# Antibody Fv swaps against the hydrogenase assembly chaperone HypC/HupF

Target, HypC/HupF from Bacillota: MCVAYPGRVVSIIGTHGMVDFSGTEVPVNLSMVPAKIGDYVLVHAGMAIQIVEKKEAHDWIDLFKEIEELEKE

Starting Fv: VH: EVQLVESGGGLVKPGGSLKLSCAASGFTFRLYLMSWVRQTPEKRLEWVAMISAAGSYTYYPDSVKGRFTISRDNAKNTLYLQMSSLRSEDTAMYYCARVGSPGLKDYWGQGTLVTVSA VL: DIQMTQSPASQSASLGESVTITCLASQTTYRPVAWYQQKPGKSPQLLIYANSILADGVPSRFSGSGSGTKFSFKISSLQAEDFVSYYCQQSSPSSQTFGGGTKLEIK

Structure prediction before any mutation:
Amino acid sequence: MCVAYPGRVVSIIGTHGMVDFSGTEVPVNLSMVPAKIGDYVLVHAGMAIQIVEKKEAHDWIDLFKEIEELEKE
Amino acid sequence: EVQLVESGGGLVKPGGSLKLSCAASGFTFRLYLMSWVRQTPEKRLEWVAMISAAGSYTYYPDSVKGRFTISRDNAKNTLYLQMSSLRSEDTAMYYCARVGSPGLKDYWGQGTLVTVSA
Amino acid sequence: DIQMTQSPASQSASLGESVTITCLASQTTYRPVAWYQQKPGKSPQLLIYANSILADGVPSRFSGSGSGTKFSFKISSLQAEDFVSYYCQQSSPSSQTFGGGTKLEIK
Repeated sequence: MCVAYPGRVVSIIGTHGMVDFSGTEVPVNLSMVPAKIGDYVLVHAGMAIQIVEKKEAHDWIDLFKEIEELEKE
Repeated sequence: EVQLVESGGGLVKPGGSLKLSCAASGFTFRLYLMSWVRQTPEKRLEWVAMISAAGSYTYYPDSVKGRFTISRDNAKNTLYLQMSSLRSEDTAMYYCARVGSPGLKDYWGQGTLVTVSA
Repeated sequence: DIQMTQSPASQSASLGESVTITCLASQTTYRPVAWYQQKPGKSPQLLIYANSILADGVPSRFSGSGSGTKFSFKISSLQAEDFVSYYCQQSSPSSQTFGGGTKLEIK
């Protein structure tokens, strides 16, 4: 099970796009959702499965960023 | 194995207070968001509170905001819910839940019963 | 806030049949939806998250779908242990709403 916190769509080419996860861009299959550049998406197994509202995406990202800081301890 | 064990429930009069505890084991507690969810006698599930992994962020529905306080002690692997100004509608089974992927509760405790009655 | 209206509140069915349970959001939601099973006397257990992804160990006869305002949960080929209660949930950090539940009863 992949940890699914939202990433931002930064570019789209055909059925795929680059999605930014806090500075790390990964290729993602966008064919299953009507995502546009600037949208936030949840990704599972290399596919975008859901578009997430921008404000809620930022809230989830902040919560998961706290976890990343704790892992450094 | 993941285990969550709630305690501290009981009978209390309206206006009273209770503090619930949830002892966690079988996972790295400090790395997970945690939540309280209650189930009313009518079997409705109602979210009560959520706390971030370090405890820096807390969230409540309007129905309990100002009356309930979620907290955690990561050194003791324990989640808490301080309830005050209790009302009859707060009568419920209170579950401790681990928050996994955004918003889901992937493991739940057995619950502790809170009854608010004159 | 978004209300989740779950239907039906109860449903009778026979072994081997299929049933569909629906949650309707009061407006279009971009929040992920989860589905939980609750056996009598037990706490809820996660079955489906992110609208359609089965949790680990969940049998393939369970499925979820939907987006926007309508979210569906289906059990194919009902088995005796499936005649229990089910709940949907949508979630954001500040607002988490459960459906009213569906009790599935054997005919």

The site centres on the target's helix from Glu56 to Glu71, which mixes acidic residues with hydrophobic Trp60, Leu63, Ile67 and Leu70. It extends to the strand residues Leu42, His44 and Ile49–Ile51 and to the N-terminus.

H: and L: mark the antibody's heavy and light chains, each numbered sequentially; unprefixed residues belong to the target. The parent sequence is the best design so far. All structures and outcomes here are computed, with no experimental confirmation.

## Trial 1: H:R30V, H:A53M, L:R31L

The predicted effect of these swaps is strongly negative. In the parent, the H:Ala53 backbone hydrogen-bonds to Glu66, L:Arg31 forms a salt bridge with Glu56, and H:Arg30 grazes Leu70. Leucine cannot keep that salt bridge, but the variant has no reliable binding mode, so the cause is unclear.

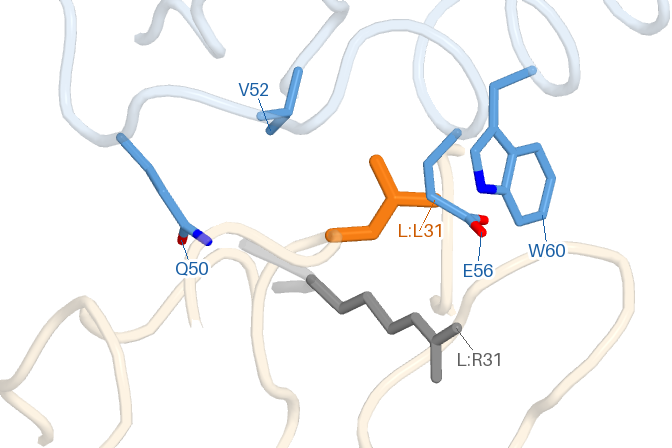
L:R31L near Gln50, Glu56 and Trp60, with the old side chain gray, the new one orange and target residues blue. Each close-up shows one of several predicted models, with close polar atoms joined by dashes; the discussion ignores those that don't recur across predictions.

## Trial 2: H:L33F, H:A53P, H:S56D, L:Y30F

This combination is predicted to bind much worse, and its placement is uncertain. The parent's H:Leu33 rests on Leu63 and Ile67, and L:Tyr30 on Ile51–Glu53. H:Ala53 and H:Ser56 both hydrogen-bond to Glu66, which may suffer twice: proline lacks a backbone NH, and aspartate brings a like charge.

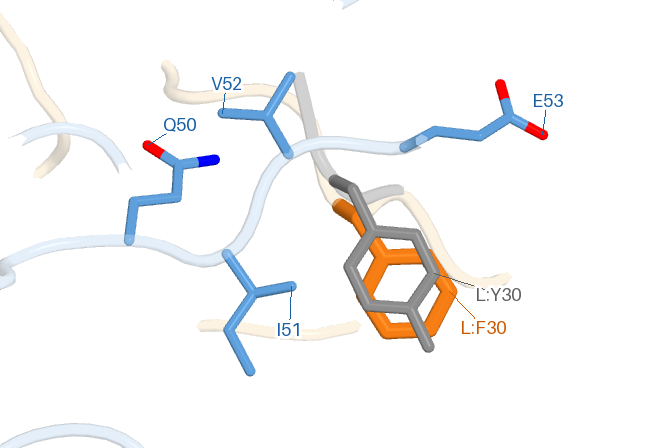
L:Y30F overlaid on the parent's pose, beside Gln50–Glu53.

## Trial 3: H:L104Q

H:L104Q improves predicted binding and is carried forward. Neither leucine nor glutamine steadily touches the target from this CDR-H3 position, so the effect is probably indirect. H:Ser101 gains contact with Phe64 and the H:Ser56 backbone bonds to Glu66, while H:Met50 and H:Pro102 leave Trp60.

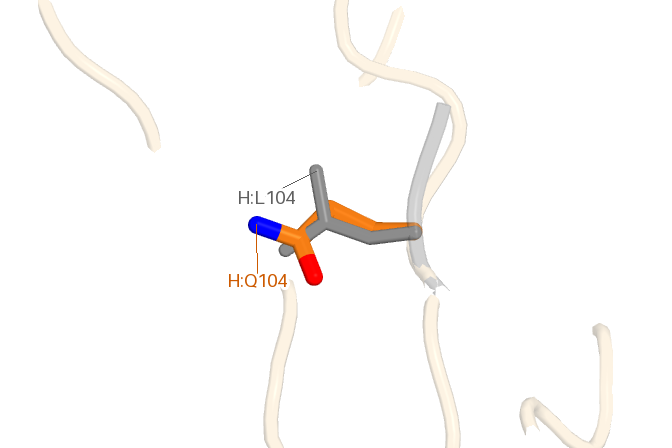
H:L104Q, with no target residue close enough to draw.

## Trial 4: L:Y30F

L:Y30F is predicted to be neutral, so the parent sequence stays. Phenylalanine covers Ile51, Val52 and Glu53 as tyrosine does, and its backbone bonds to Gln50. The hydroxyl appears dispensable at this CDR-L1 position.

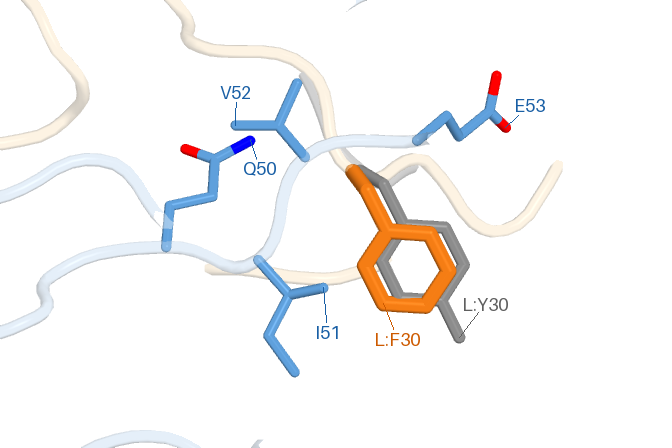
L:Y30F beside Gln50, Ile51, Val52 and Glu53.

## Trial 5: H:Y57H, H:G100L, L:S91Y

The variant outperforms in silico and becomes the parent sequence. L:Tyr91 in CDR-L3 lies against Trp60, where serine made no steady contact, and H:Leu100 just reaches Phe64. The smaller H:His57 keeps Leu63 but gives up Asp62. L:Pro93 and L:Ser94 also engage Glu56. Covering the tryptophan with an aromatic ring plausibly helps, though no swap is tested alone.

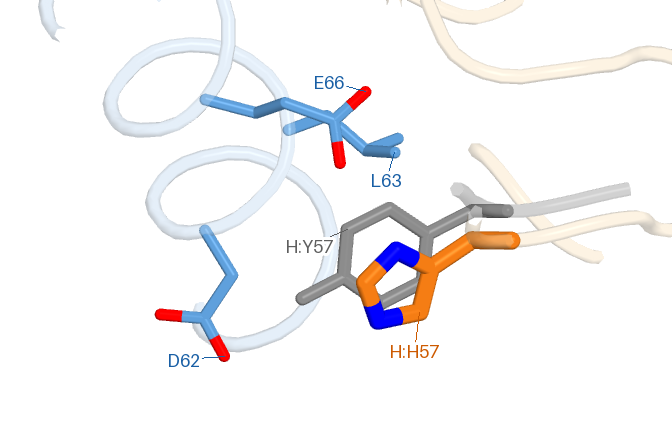
H:Y57H near Asp62, Leu63 and Glu66.

## Trial 6: H:Y32F

With H:Y32F, predicted binding is reduced, and the swap is not kept. Neither ring makes steady target contact from this CDR-H1 position. L:Tyr49 loses Val3, but the contacts offer no clear explanation.

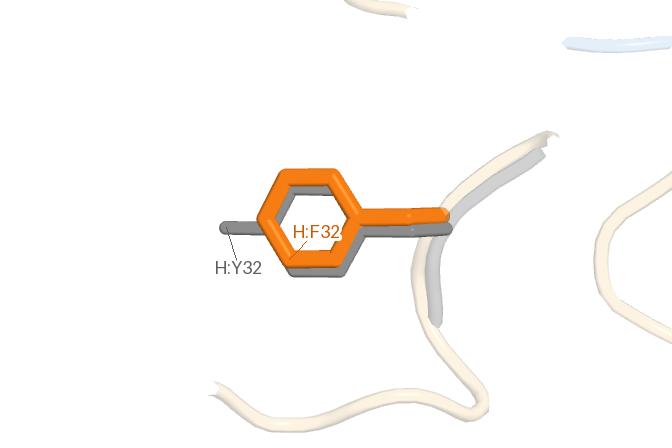
H:Y32F, with no target residue within drawing range.

## Trial 7: H:L33V

H:L33V is predicted to be highly deleterious. Leucine spans Leu63 and Ile67, whereas the shorter valine reaches only Leu63. H:His57 also loses Leu63, and L:Tyr49 loses Val3. Leucine's length and shape probably fit this hydrophobic helix face better.

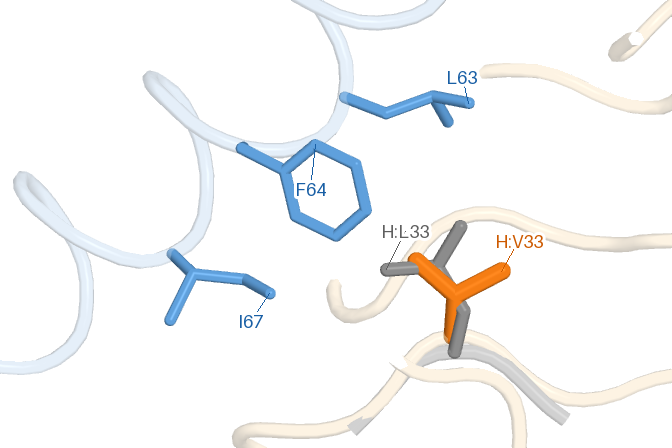
H:L33V facing Leu63, Phe64 and Ile67.

## Trial 8: H:L33F, H:S56A, L:Y30F

This set underperforms badly in silico, with no dependable pose. Alanine removes the H:Ser56 hydroxyl that bonds to Glu66, and phenylalanine may crowd H:Leu33's place against the helix. L:Y30F was neutral on an earlier parent, making the heavy-chain swaps likelier causes.

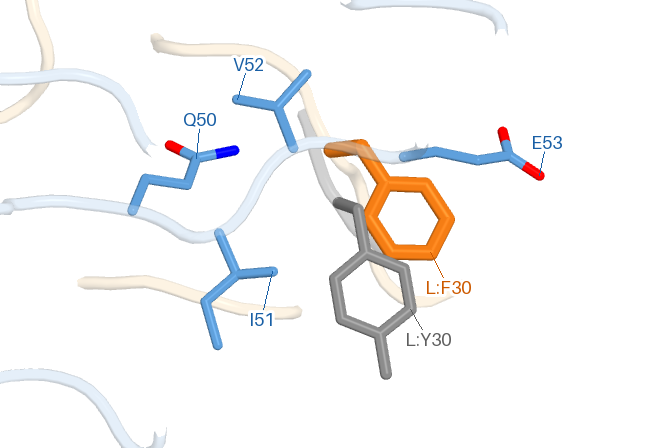
L:Y30F next to Gln50–Glu53.

## Trial 9: H:R30Y, H:P102K, L:P32Y, L:Y91L

Predicted binding is sharply reduced, and the complex cannot be modelled confidently. In the parent, H:Arg30 bonds to the Leu70 backbone, while H:Pro102, L:Pro32 and L:Tyr91 surround Trp60. Replacing compact, rigid prolines with a charged lysine and a bulky tyrosine may disrupt that enclosure.

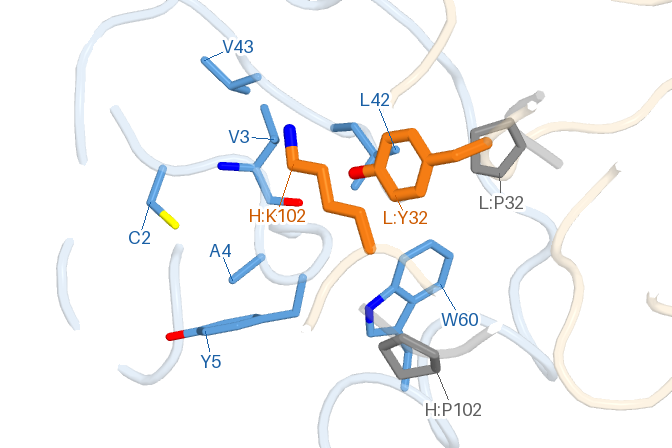
H:P102K and L:P32Y overlaid on the parent's pose, near Cys2–Tyr5, Leu42 and Trp60.

## Trial 10: H:A54L, L:I53E, L:S95G

These swaps are predicted to bind far worse and yield no trustworthy pose. The parent's H:Ala54 sits against Glu66 and Leu70, L:Ile53 against Val3 and His44, and L:Ser95 only brushes Glu56. A glutamate may be ill suited to isoleucine's nonpolar role, but its share of the loss is unknown.

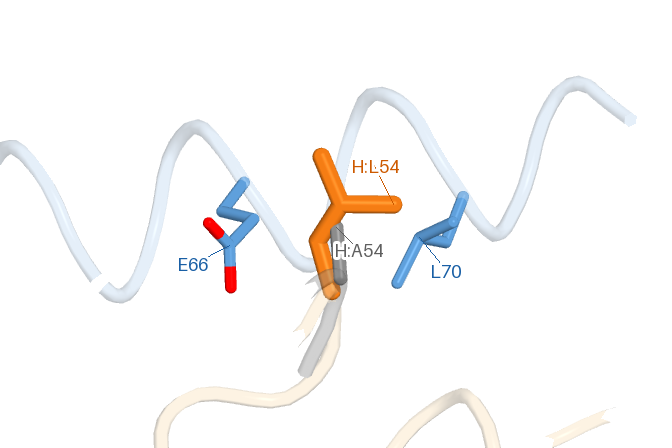
H:A54L beside Glu66 and Leu70.

## Trial 11: H:A54G, L:N51V, L:P93V

The predicted effect is negative. H:Gly54 keeps the backbone bond to Glu66 but lacks the methyl that touched Glu66 and Leu70. L:Val51 cannot make asparagine's hydrogen bond to Gln50. L:Val93 retains most of proline's helix contacts and bonds to Glu56 through its backbone, while L:Ser94 loses its equivalent bond. These small losses may add up.

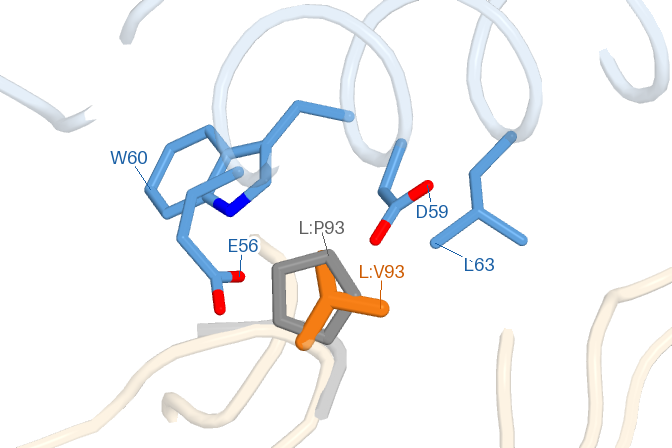
L:P93V against Glu56, Asp59, Trp60 and Leu63.

## Trial 12: H:A54L, H:S56G, H:S101A, L:S92H

The combination is predicted to be strongly deleterious. H:Leu54 preserves alanine's contacts, and L:His92 trades serine's hydrogen bond to Glu56 for one to Asp59. H:Gly56 loses Glu66, and H:Ala101 loses the bond to the Ala4 backbone. Removing these serine hydroxyls is a plausible cause, although H:Arg30, H:His57 and L:Tyr30 shed contacts too.

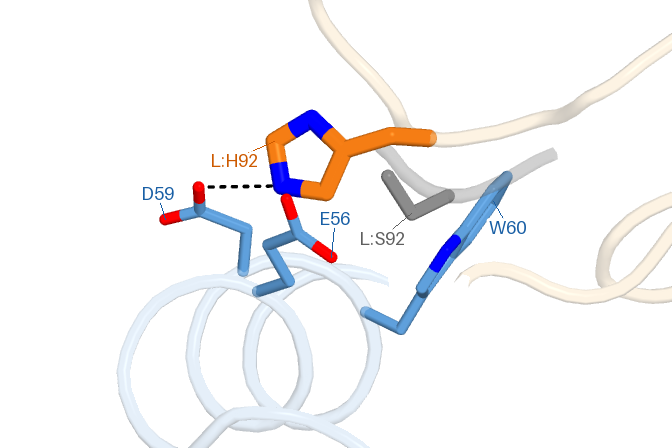
L:S92H near Glu56, Asp59 and Trp60.

## Trial 13: H:A54S, H:Y59R, L:I53V, L:P93Q

This variant falls far below the parent in silico, without a settled binding mode. H:Tyr59 and L:Pro93 both cover Leu63 in the parent, and arginine and glutamine are probably poorer partners for it. H:Ser54 adds polarity beside Leu70, and L:Val53 shortens the side chain facing Val3 and His44.

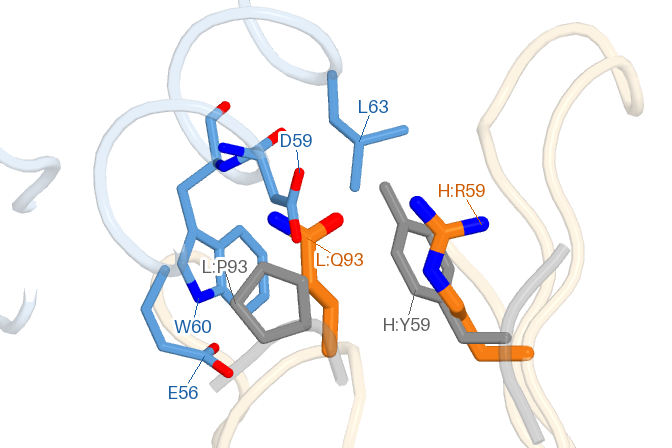
L:P93Q and H:Y59R around Glu56, Asp59, Trp60 and Leu63.

## Trial 14: H:Y32F, H:T58K, H:K105S, L:Y30R

Together these swaps are predicted to be beneficial, and all enter the parent sequence. L:Arg30 lies along Ile51–Glu53 as tyrosine did, minus a backbone bond to Glu53. Its charge may suit this acidic target, though it forms no salt bridge.

The heavy-chain swaps make no steady contact, yet CDR-H3 gains a hold on the N-terminus: H:Leu100 meets Met1, and H:Gln104 bonds to the Cys2 and Ala4 backbone. That may offset H:Leu33 leaving Ile67, H:Tyr59 leaving Leu63 and the loss of L:Arg31's salt bridge. H:Y32F was unfavorable alone, so it may simply be carried by the others.

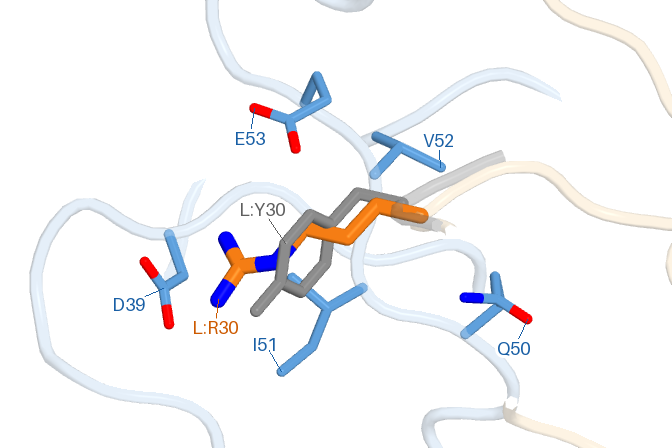
L:Y30R near Asp39 and Gln50–Glu53.

## Trial 15: H:R98E, L:Y49F, L:P93H

The predicted effect is large and negative. L:His93 bonds to Glu56 and Asp59 but abandons Leu63, and framework L:Phe49 only skims Ala4, where tyrosine sat firmly. H:Ser101 and L:Ser92 lose hydrogen bonds. Neither residue at H:98 steadily contacts the target, but the charge reversal could disturb CDR-H3.

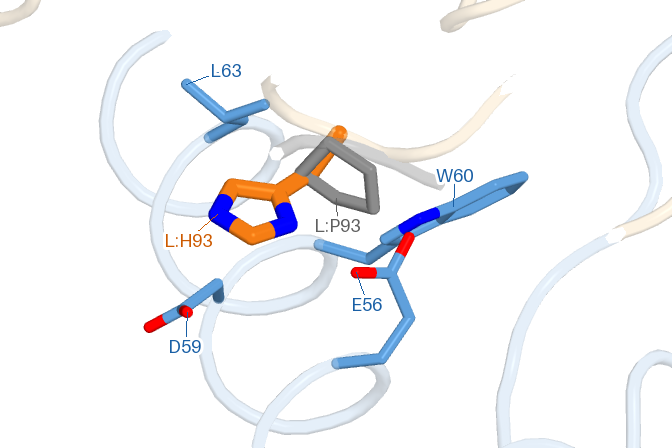
L:P93H facing Glu56, Asp59, Trp60 and Leu63.

## Trial 16: H:S56G, H:S101F, L:Y91E, L:S94I

This set is predicted to bind much worse. H:Phe101 adds hydrophobic contact but forfeits serine's bonds to Ala4 and Trp60, and H:Leu100 and H:Gln104 release the N-terminus. L:Glu91 leaves Trp60, L:Ile94 loses the bonds to Glu56, and H:Gly56 holds Glu66 only by its backbone. The added packing and a restored L:Arg31 salt bridge apparently cannot compensate.

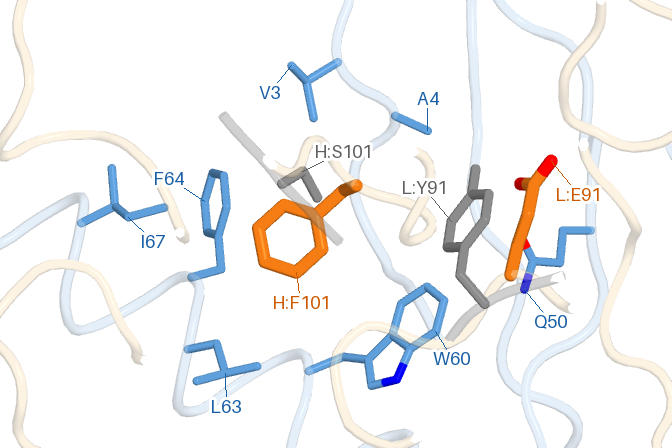
H:S101F and L:Y91E among Val3, Ala4, Gln50, Trp60, Leu63 and Phe64.

## The resulting design

The best design comes from trial 14 and carries H:Y32F, H:Y57H, H:T58K, H:G100L, H:L104Q, H:K105S, L:Y30R and L:S91Y. It is predicted to bind far better than the start, with a confidently modelled interface.

Final Fv: VH: EVQLVESGGGLVKPGGSLKLSCAASGFTFRLFLMSWVRQTPEKRLEWVAMISAAGSHKYYPDSVKGRFTISRDNAKNTLYLQMSSLRSEDTAMYYCARVLSPGQSDYWGQGTLVTVSA VL: DIQMTQSPASQSASLGESVTITCLASQTTRRPVAWYQQKPGKSPQLLIYANSILADGVPSRFSGSGSGTKFSFKISSLQAEDFVSYYCQQYSPSSQTFGGGTKLEIK

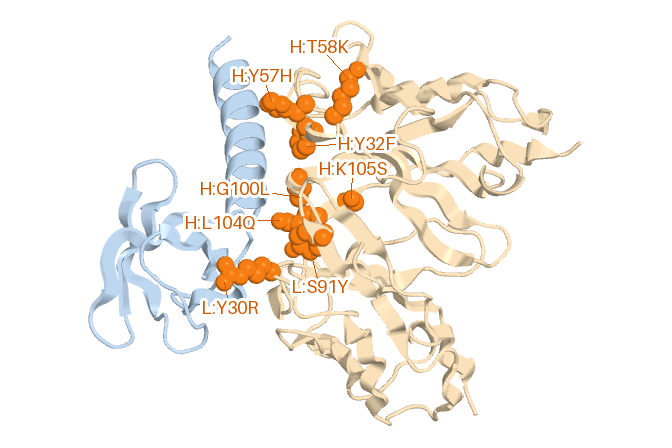
The final complex, with the target pale blue, the binder pale orange and side chains that differ from the start as orange spheres.

## What this target wants

The predictions favor close, largely nonpolar cover for Trp60 and Leu63, from H:Leu33, H:Pro102, L:Pro32, L:Tyr91 and L:Pro93. The helix's glutamates suit small hydrogen-bond donors: H:Ser52, H:Ser56 and the CDR-H2 backbone at Glu66, and L:Ser92 and L:Ser94 at Glu56.

At the N-terminus, the best model uses polar H:Ser101 and H:Gln104 to bond to exposed backbone, with H:Leu100 on Met1. Along the strands, it places L:Asn51 on Gln50 and L:Ile53 on His44 and Ile49. L:30 accommodates either an aromatic ring or arginine.

The predictions argue against shortening H:Leu33 to valine, removing the interface serines' hydroxyls, replacing the prolines around Trp60, or adding acidic side chains near this acidic surface. Only the first of these is tested alone; the rest are inferred from combined swaps.